Scientist: The target is a bacterial toxin, and the site mixes greasy side chains with charged ones and exposed backbone. How does a nanobody cover the first without burying the rest unpaired?

The target sequence: MKTYSWDTKKNETLKKLRGISFEEIVYYLSAGHLMDVIDNNKYPDQSIFVIEMNKYIYLVPFKETENQITLITIFKSRKATKKYLKSRK

The starting nanobody: QVQLQESGGGLVQAGGSLRLSCAASRSTLTILNANWYRQPPGMQRELVATISVRGKTDYADSVKGRFTISRDRARNTVYLQMNSLKPEDTGVYYCNAKGYDILSGSRDQYWGQGTQVTVSS

Backbone model:
């Protein structure tokens, strides 16, 4: 089993500026809100969680080692919301 | 160890219907894209239906219009609705899916153990 980790300063910044945290990401992952896992074209050693939260898609780049999954940042994505949620309507 | 579990197979008369289900055996394993295969008696396993992560579906010509693949994300379950069944649909049906396990961090391709479907004339 791997542990989830992140930069504490980044998490504080995300809370203050965007009202969202890595703790919330771990919660939504465990609550069955993971829609997809995709490759990160910019950073080949990273993948991206595609997560549904409150009817929007959030993209969470992460990297993985033998013992850890490190969450990098969190974006809300209008393009991914259209791609993953609106195509069902 | 089996990571996907099929259910819903059985014996049915020609013209009848069955619904197959495929679920992850662990709650930490999210099914992403999924496929149904079947293996008729004495034949090779063949692809029947696919569903992508975005819900795009595709079917073998032999089942188009009769079979429907679908997904319930809240239940983490994939279905194959089989209508207007024919004796030729007899075989073992297998779920095959890409999944992500949030505890192990692995993206892998998984197979179920199979469920028998027998269509009598």
């Amino acid at each position: 089993m791997k542990t989830y980790s992140w930069d504490t300063k980044k998490n504080e910044t995300l809370k203050k500026l965007r009202g969202i945290s890595f703790e919330e990401i771990v919660y939504y992952l465990s609550a069955g809100h993971l829609m997809d896992v995709i490759d990160n074209n910019k950073y080949p050693d990273q993948s991206i969680f595609v997560i549904e939260m409150n009817k929007y898609i959030y993209l969470v780049p992460f990297k993985e080692t033998e013992n850890q999954i490190t969450l990098i940042t969190i974006f809300k994505s209008r393009k991914a919301t259209k791609k993953y949620l609106k195509s069902r309507k | 160890q089996v990571q996907l579990q099929e259910s819903g197979g059985g014996l049915v008369q020609a013209g009848g219907s069955l619904r197959l289900s495929c679920a992850a055996s662990r709650s930490t394993l999210t099914i992403l894209n999924a496929n149904w295969y079947r293996q008729p008696p004495g034949m090779q396993r063949e692809l029947v239906a696919t569903i992508s992560v975005r819900g795009k579906t595709d079917y073998a010509d032999s089942v188009k219009g009769r079979f429907t693949i679908s997904r319930d994300r809240a239940r983490n379950t994939v279905y194959l609705q089989m209508n207007s069944l024919k004796p030729e649909d007899t075989g073992v049906y297998y779920c095959n899916a890409k999944g992500y396990d949030i505890l192990s961090g692995s993206r892998d391709q998984y197979w179920g153990q199979g469920t028998q479907v027998t269509v009598s004339s």

Colleague: All structures and binding effects here are computed, not measured. Numbering is sequential along each chain, with no antibody scheme. Each trial mutates the nanobody and is compared with the baseline, the best design so far.

Scientist: Would swapping the starting design for the I102F variant improve our hit?

Colleague: No, it's predicted to be a lateral change. In CDR3, Ile102 packs on the target's Leu29 and Ser30 and hydrogen-bonds through its backbone to Tyr4. Phenylalanine keeps these and also touches the target's Tyr4 and Val26, with no evident benefit. The baseline stays.

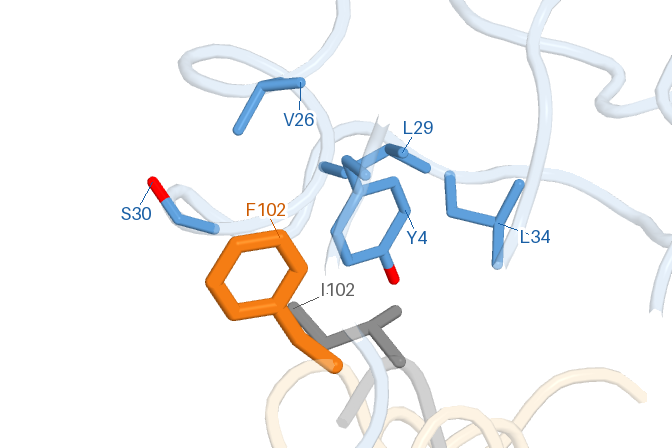
I102F near target Tyr4, Val26, Leu29 and Ser30, with the old side chain gray, the new one orange and target residues blue. These views use one predicted model apiece and draw its polar contacts as dashes; the text goes by what most predictions agree on, which may be fewer bonds.

Scientist: Would you expect Y100I to destabilise the complex?

Colleague: Yes, it is likely much destabilised. Tyr100 in CDR3 lies against the target's Leu34, Val37 and Phe49, and with isoleucine no reliable binding arrangement emerges. A short, branched side chain probably cannot cover that hydrophobic patch as a ring does.

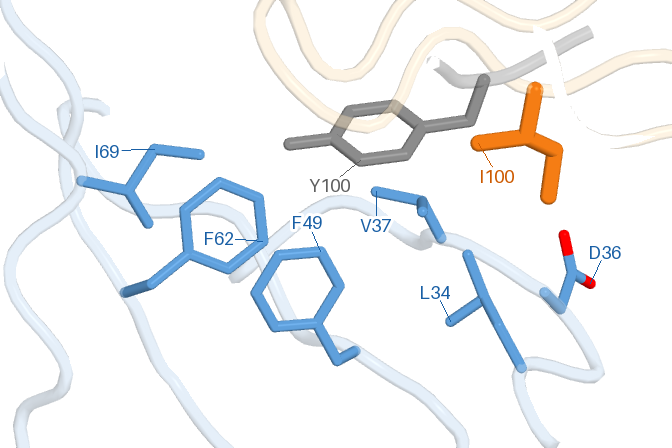
Y100I beside target Leu34, Val37 and Phe49.

Scientist: Is the interaction likely to be reinforced by L32Y/L103R?

Colleague: No, likely badly undermined. Leu32 in CDR1 rests on the target's Asp36, while Leu103 in CDR3 touches its Met1 and pairs backbones with its Lys2. The variant has no dependable placement, and either the added bulk or the new charge could be responsible.

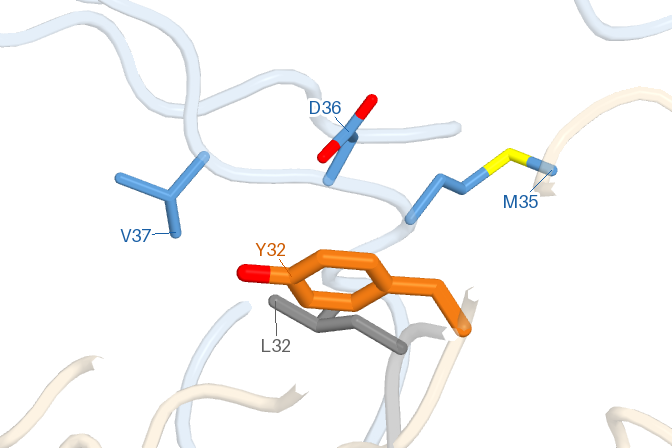
L32Y with target Met35, Asp36 and Val37.

Scientist: Does the T30I variant gain or lose affinity?

Colleague: It gains predicted affinity and becomes the baseline. Both residues at this CDR1 position contact the target's Leu34, and replacing a hydroxyl with hydrocarbon plausibly suits that neighbour. Other contacts shift too: the binder's Lys98 gains a salt bridge to target Asp36, its framework Arg73 loses a hydrogen bond to the target's Met35 backbone, and its Tyr100 leaves Leu34.

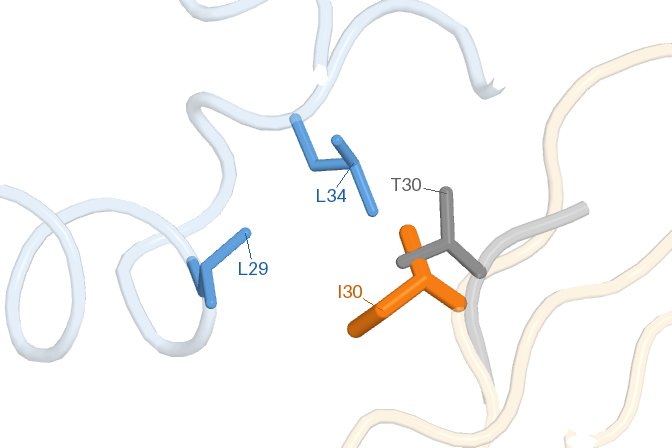
T30I next to target Leu29 and Leu34.

Scientist: Does the V53F/R107Q variant lose affinity?

Colleague: Yes, the predicted loss is large, with no credible docking. Val53 in CDR2 sits against the target's Asp36. Arg107 in CDR3 lies on the target's Val37, forms a salt bridge with Asp39 and hydrogen-bonds to Ser47. Neutral glutamine cannot make that bridge, though crowding by phenylalanine may matter too.

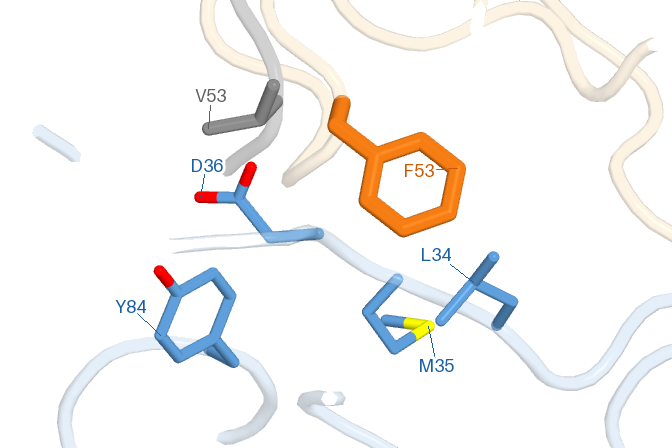
V53F laid onto the earlier design's pose, near target Asp36 and Tyr84.

Scientist: Would moving to I102K/L103P give us a better hit?

Colleague: No, a major predicted setback, leaving the binding geometry uncertain. Lysine puts a charge where Ile102 meets the target's Leu29. Proline lacks an amide hydrogen and could disrupt Leu103's backbone pairing with the target's Lys2. Either might suffice.

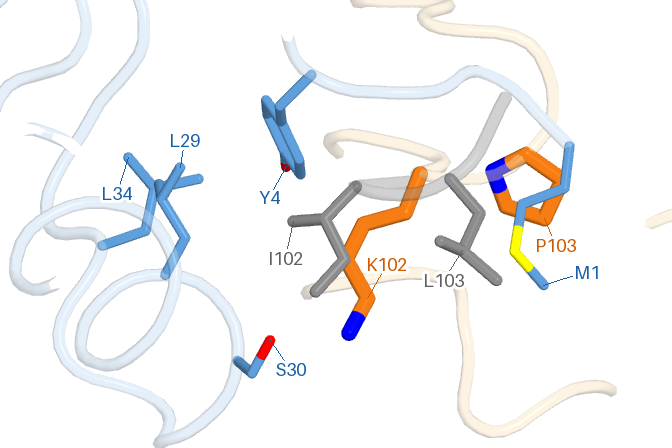
I102K/L103P near target Met1, Tyr4 and Leu29.

Scientist: Would you expect I30W to destabilise the complex?

Colleague: Yes, likely severely. The binder's Ile30 fits against target Leu34, whereas tryptophan yields no convincing complex. Since threonine is also accommodated, the indole is probably too large.

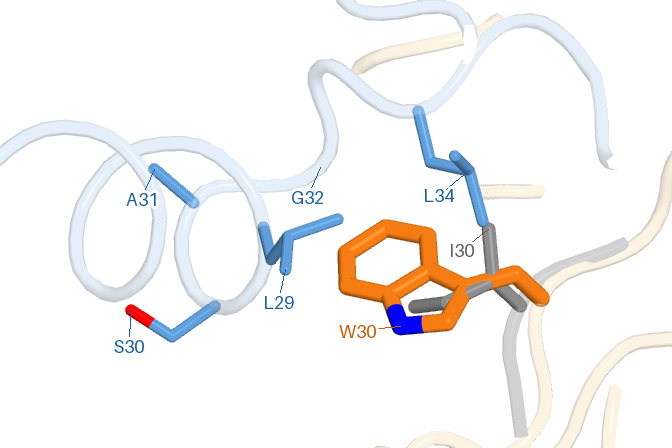
I30W beside target Ala31, Gly32 and Leu34.

Scientist: Is R54W/R107F likely to reinforce the interaction?

Colleague: No, it is likely greatly undermined. Arg54 in CDR2 leans on the target's helical Lys83 and Tyr84, and the variant's position cannot be reliably modelled. Phenylalanine cannot replace Arg107's bonds to target Asp39 and Ser47, a plausible cause, but tryptophan's share is unknown.

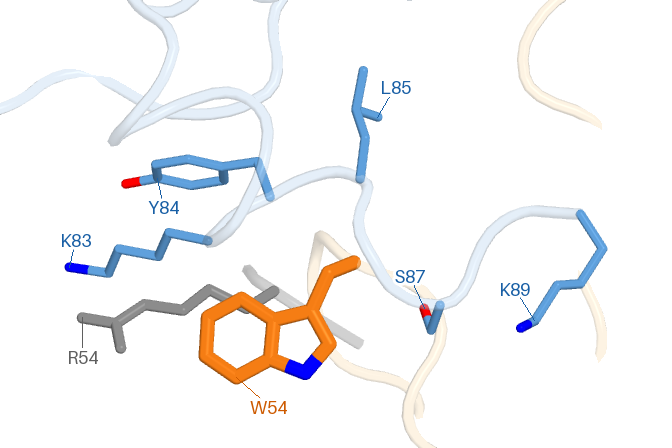
R54W with target Lys83, Tyr84 and Ser87.

Scientist: Does Y100K/S104D gain or lose affinity against the baseline?

Colleague: It loses much of its predicted affinity and finds no settled orientation. Lysine trades Tyr100's ring for a charge beside the target's Val37 and Phe49. Ser104 in CDR3 only grazes the target's Lys2 and Glu64, so I suspect the lost ring, though aspartate might repel Glu64.

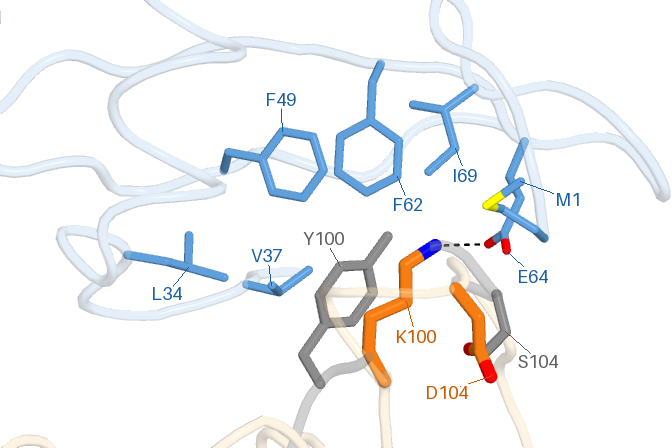
Y100K/S104D near target Val37, Phe49 and Glu64.

Scientist: Does the I102L/S104P variant lose affinity?

Colleague: Yes, predicted affinity falls steeply, and no clear binding mode remains. Leucine keeps the greasiness that Ile102 offers the target's Leu29, and Ser104 makes little contact, so the contacts don't explain this. Proline may distort the loop, but neither mutation is tested alone.

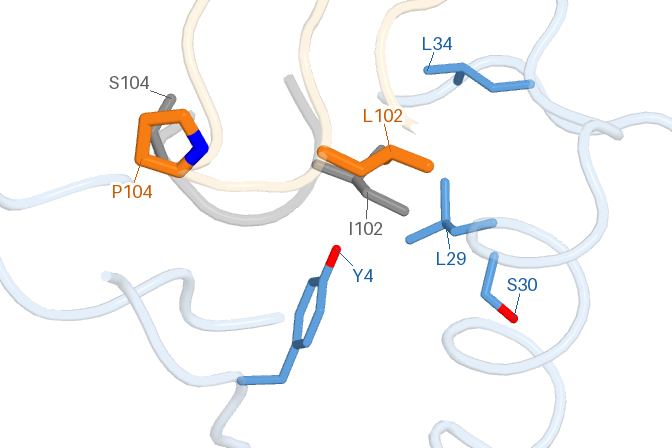
I102L/S104P near target Tyr4, Leu29 and Ser30.

Scientist: Would swapping the baseline for L32N improve our hit?

Colleague: No, it's predicted to be a big setback. The binder's Leu32 now touches the target's Leu34 as well as Asp36, and asparagine gives no trustworthy fit. Despite the nearby acid, this spot seems to need nonpolar packing.

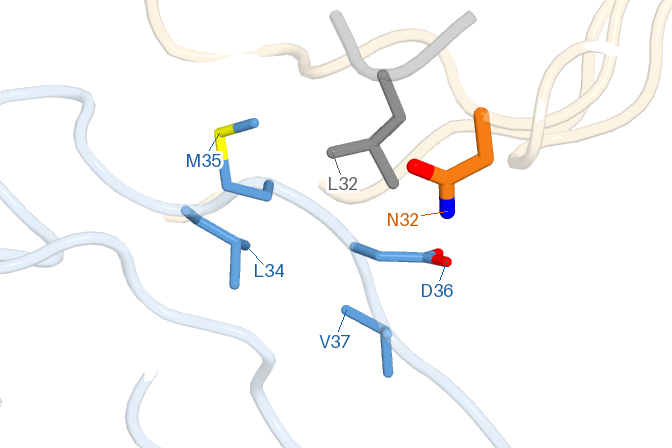
L32N among target Leu34, Asp36 and Val37.

Scientist: Would you expect Y100S to destabilise the complex?

Colleague: Yes, likely by a lot, with the nanobody no longer clearly placed. Serine retains a hydroxyl but nothing like the ring that covers the target's Val37 and Phe49, which suggests that the ring is what counts.

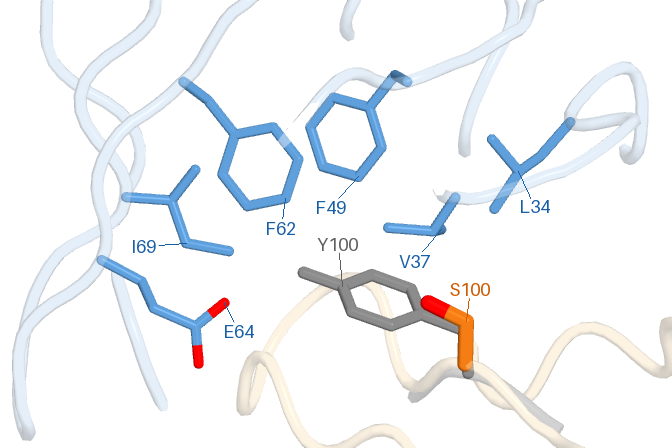
Y100S facing target Val37, Phe49 and Phe62.

Scientist: Is the interaction likely to be reinforced by Y100N/R107I?

Colleague: No, likely heavily undermined, without a believable interface. Asparagine puts a small polar group against the target's Val37 and Phe49, while isoleucine cannot reproduce Arg107's bonds to target Asp39 and Ser47. Both look mismatched, and their effects cannot be separated.

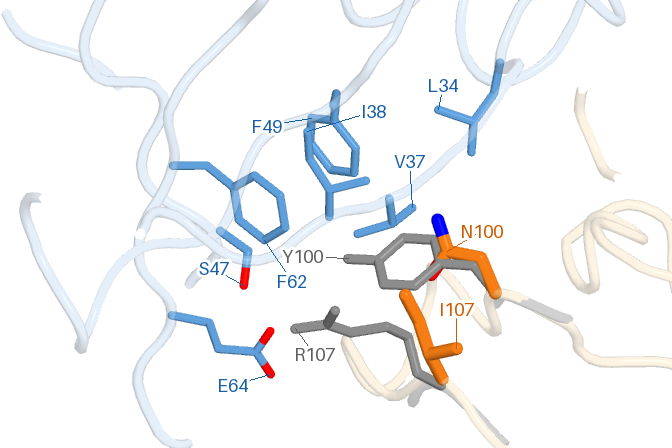
Y100N/R107I laid onto the earlier design's pose, near target Val37, Ser47 and Phe49.

Scientist: Does the V53H/K98D variant gain or lose affinity?

Colleague: It loses predicted affinity sharply, and where it would sit is unclear. The binder's Val53 and its CDR3 Lys98 both meet the target's Asp36. Aspartate would turn Lys98's salt bridge into repulsion, and histidine may crowd valine's space.

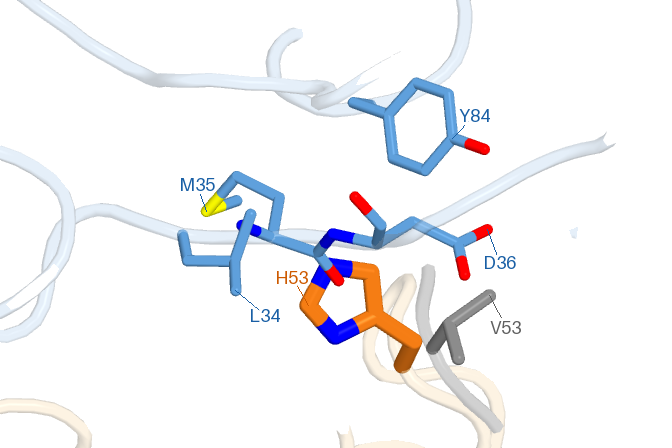
V53H laid onto the earlier design's pose, beside target Met35, Asp36 and Tyr84.

Scientist: Does the R54Y/Y100F variant lose affinity?

Colleague: No, it gains predicted affinity, and both mutations enter the baseline. Tyr54 keeps arginine's packing on the target's Lys83 and Tyr84, adds a hydrogen bond to Lys83, and removes a positive charge beside that lysine. Phe100 keeps the ring on the target's Val37 and Phe49 and regains Leu34, so the hydroxyl seems dispensable. Either could supply the gain.

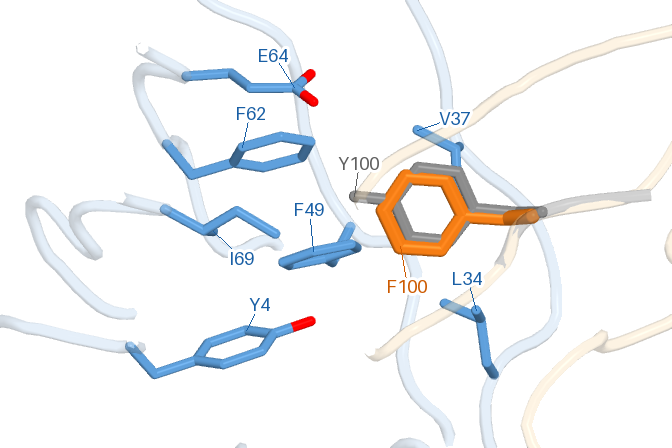
Y100F against target Leu34, Val37 and Phe49.

Scientist: Would adopting Q109Y improve our hit?

Colleague: No, the prediction is a lateral change. Neither residue at this CDR3 position makes lasting contact with the target. Elsewhere, the binder's Arg73 picks up target Gly32 and its Ile102 loses target Leu29. The baseline stands.

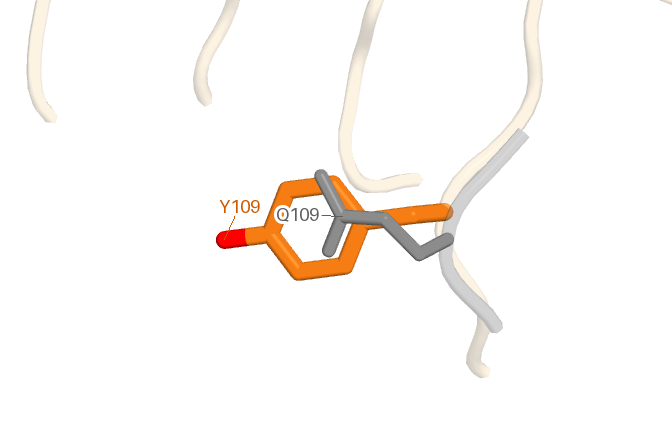
Q109Y, with no target residue close enough to be drawn.

Scientist: Would you expect N33D/K98R to destabilise the complex?

Colleague: No, the complex is likely stabilised, and this becomes the baseline. By now the binder's Lys98 merely brushes target Val37. Arginine, longer and with more hydrogen-bond donors, forms a salt bridge with the target's Asp36 and a hydrogen bond to Val37's backbone. Position 33 in CDR1 has no steady target contact either way, so arginine is the likelier contributor, though aspartate could help indirectly.

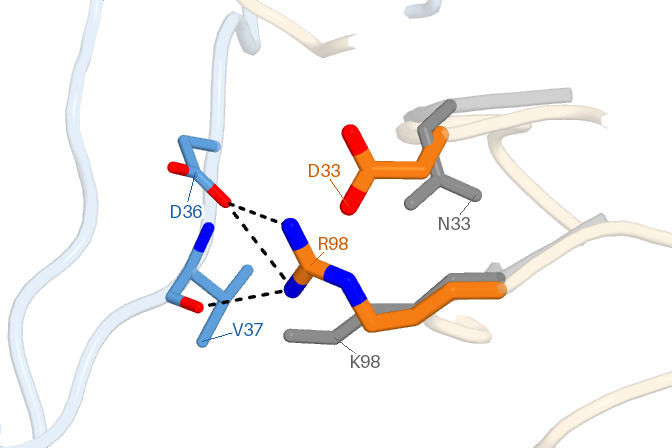
N33D/K98R near target Asp36 and Val37.

Scientist: Is R98Q/F100V likely to reinforce the interaction?

Colleague: No, likely deeply undermined, with no well-defined complex. Glutamine gives up Arg98's charge pairing with target Asp36, and valine is probably too small to span the target's Val37, Phe49 and Phe62 as Phe100 does.

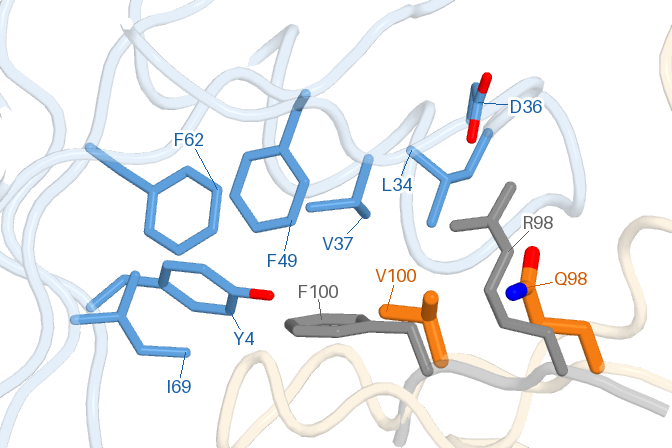
R98Q/F100V near target Asp36, Val37, Phe49 and Phe62.

Scientist: Does the L103E/S104W variant gain or lose affinity?

Colleague: Neither; predicted affinity is about conserved, so the baseline stays. Glu103 keeps leucine's contact with the target's Met1 and its backbone bond to Lys2, suggesting that the main chain matters most here. Trp104 adds packing on Met1 where serine hardly reached the target, without a net gain.

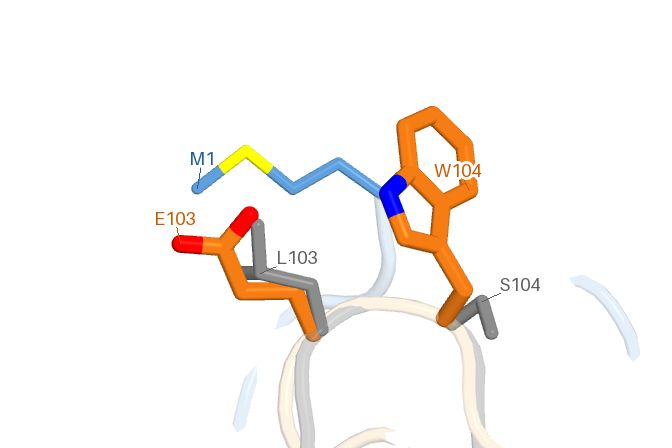
L103E/S104W beside target Met1.

Scientist: Which design is best overall?

Colleague: The one carrying T30I/N33D/R54Y/K98R/Y100F, predicted to bind far better than the start, with a confidently modelled interface.

Its sequence: QVQLQESGGGLVQAGGSLRLSCAASRSTLIILDANWYRQPPGMQRELVATISVYGKTDYADSVKGRFTISRDRARNTVYLQMNSLKPEDTGVYYCNARGFDILSGSRDQYWGQGTQVTVSS

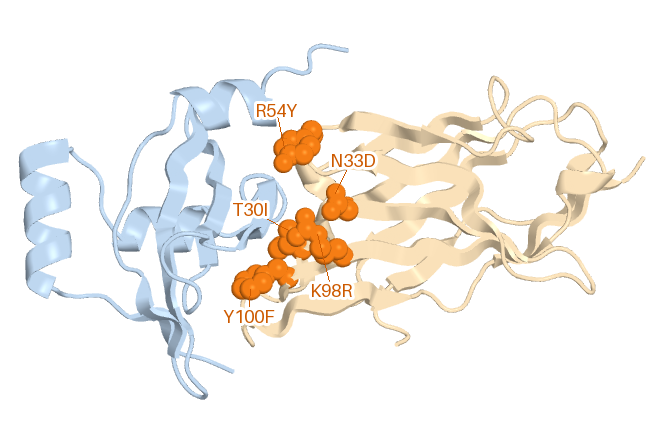
The whole final complex, with the target pale blue, the binder pale orange and side chains that differ from the start as orange spheres.

Scientist: What does this target want from a binder?

Colleague: The predictions favor an aromatic ring at binder position 100, over the target's Val37, Phe49 and Phe62, with arginines at 98 and 107 pairing with its Asp36 and Asp39. They favor modest hydrophobic side chains at binder positions 30, 32 and 53, along the target's Leu34 to Val37, and tyrosine at 54 against its Lys83 and Tyr84. Binder positions 102 and 103 supply backbone bonds to the target's Tyr4 and Lys2 and tolerate some variation, with isoleucine or phenylalanine serving at 102.

They argue against a nonaromatic residue at 100, tryptophan at 30 and asparagine at 32. On weaker evidence, from paired mutations, they also disfavor losing the positive charge at 98 or 107, enlarging 53, and placing proline at 103 or 104.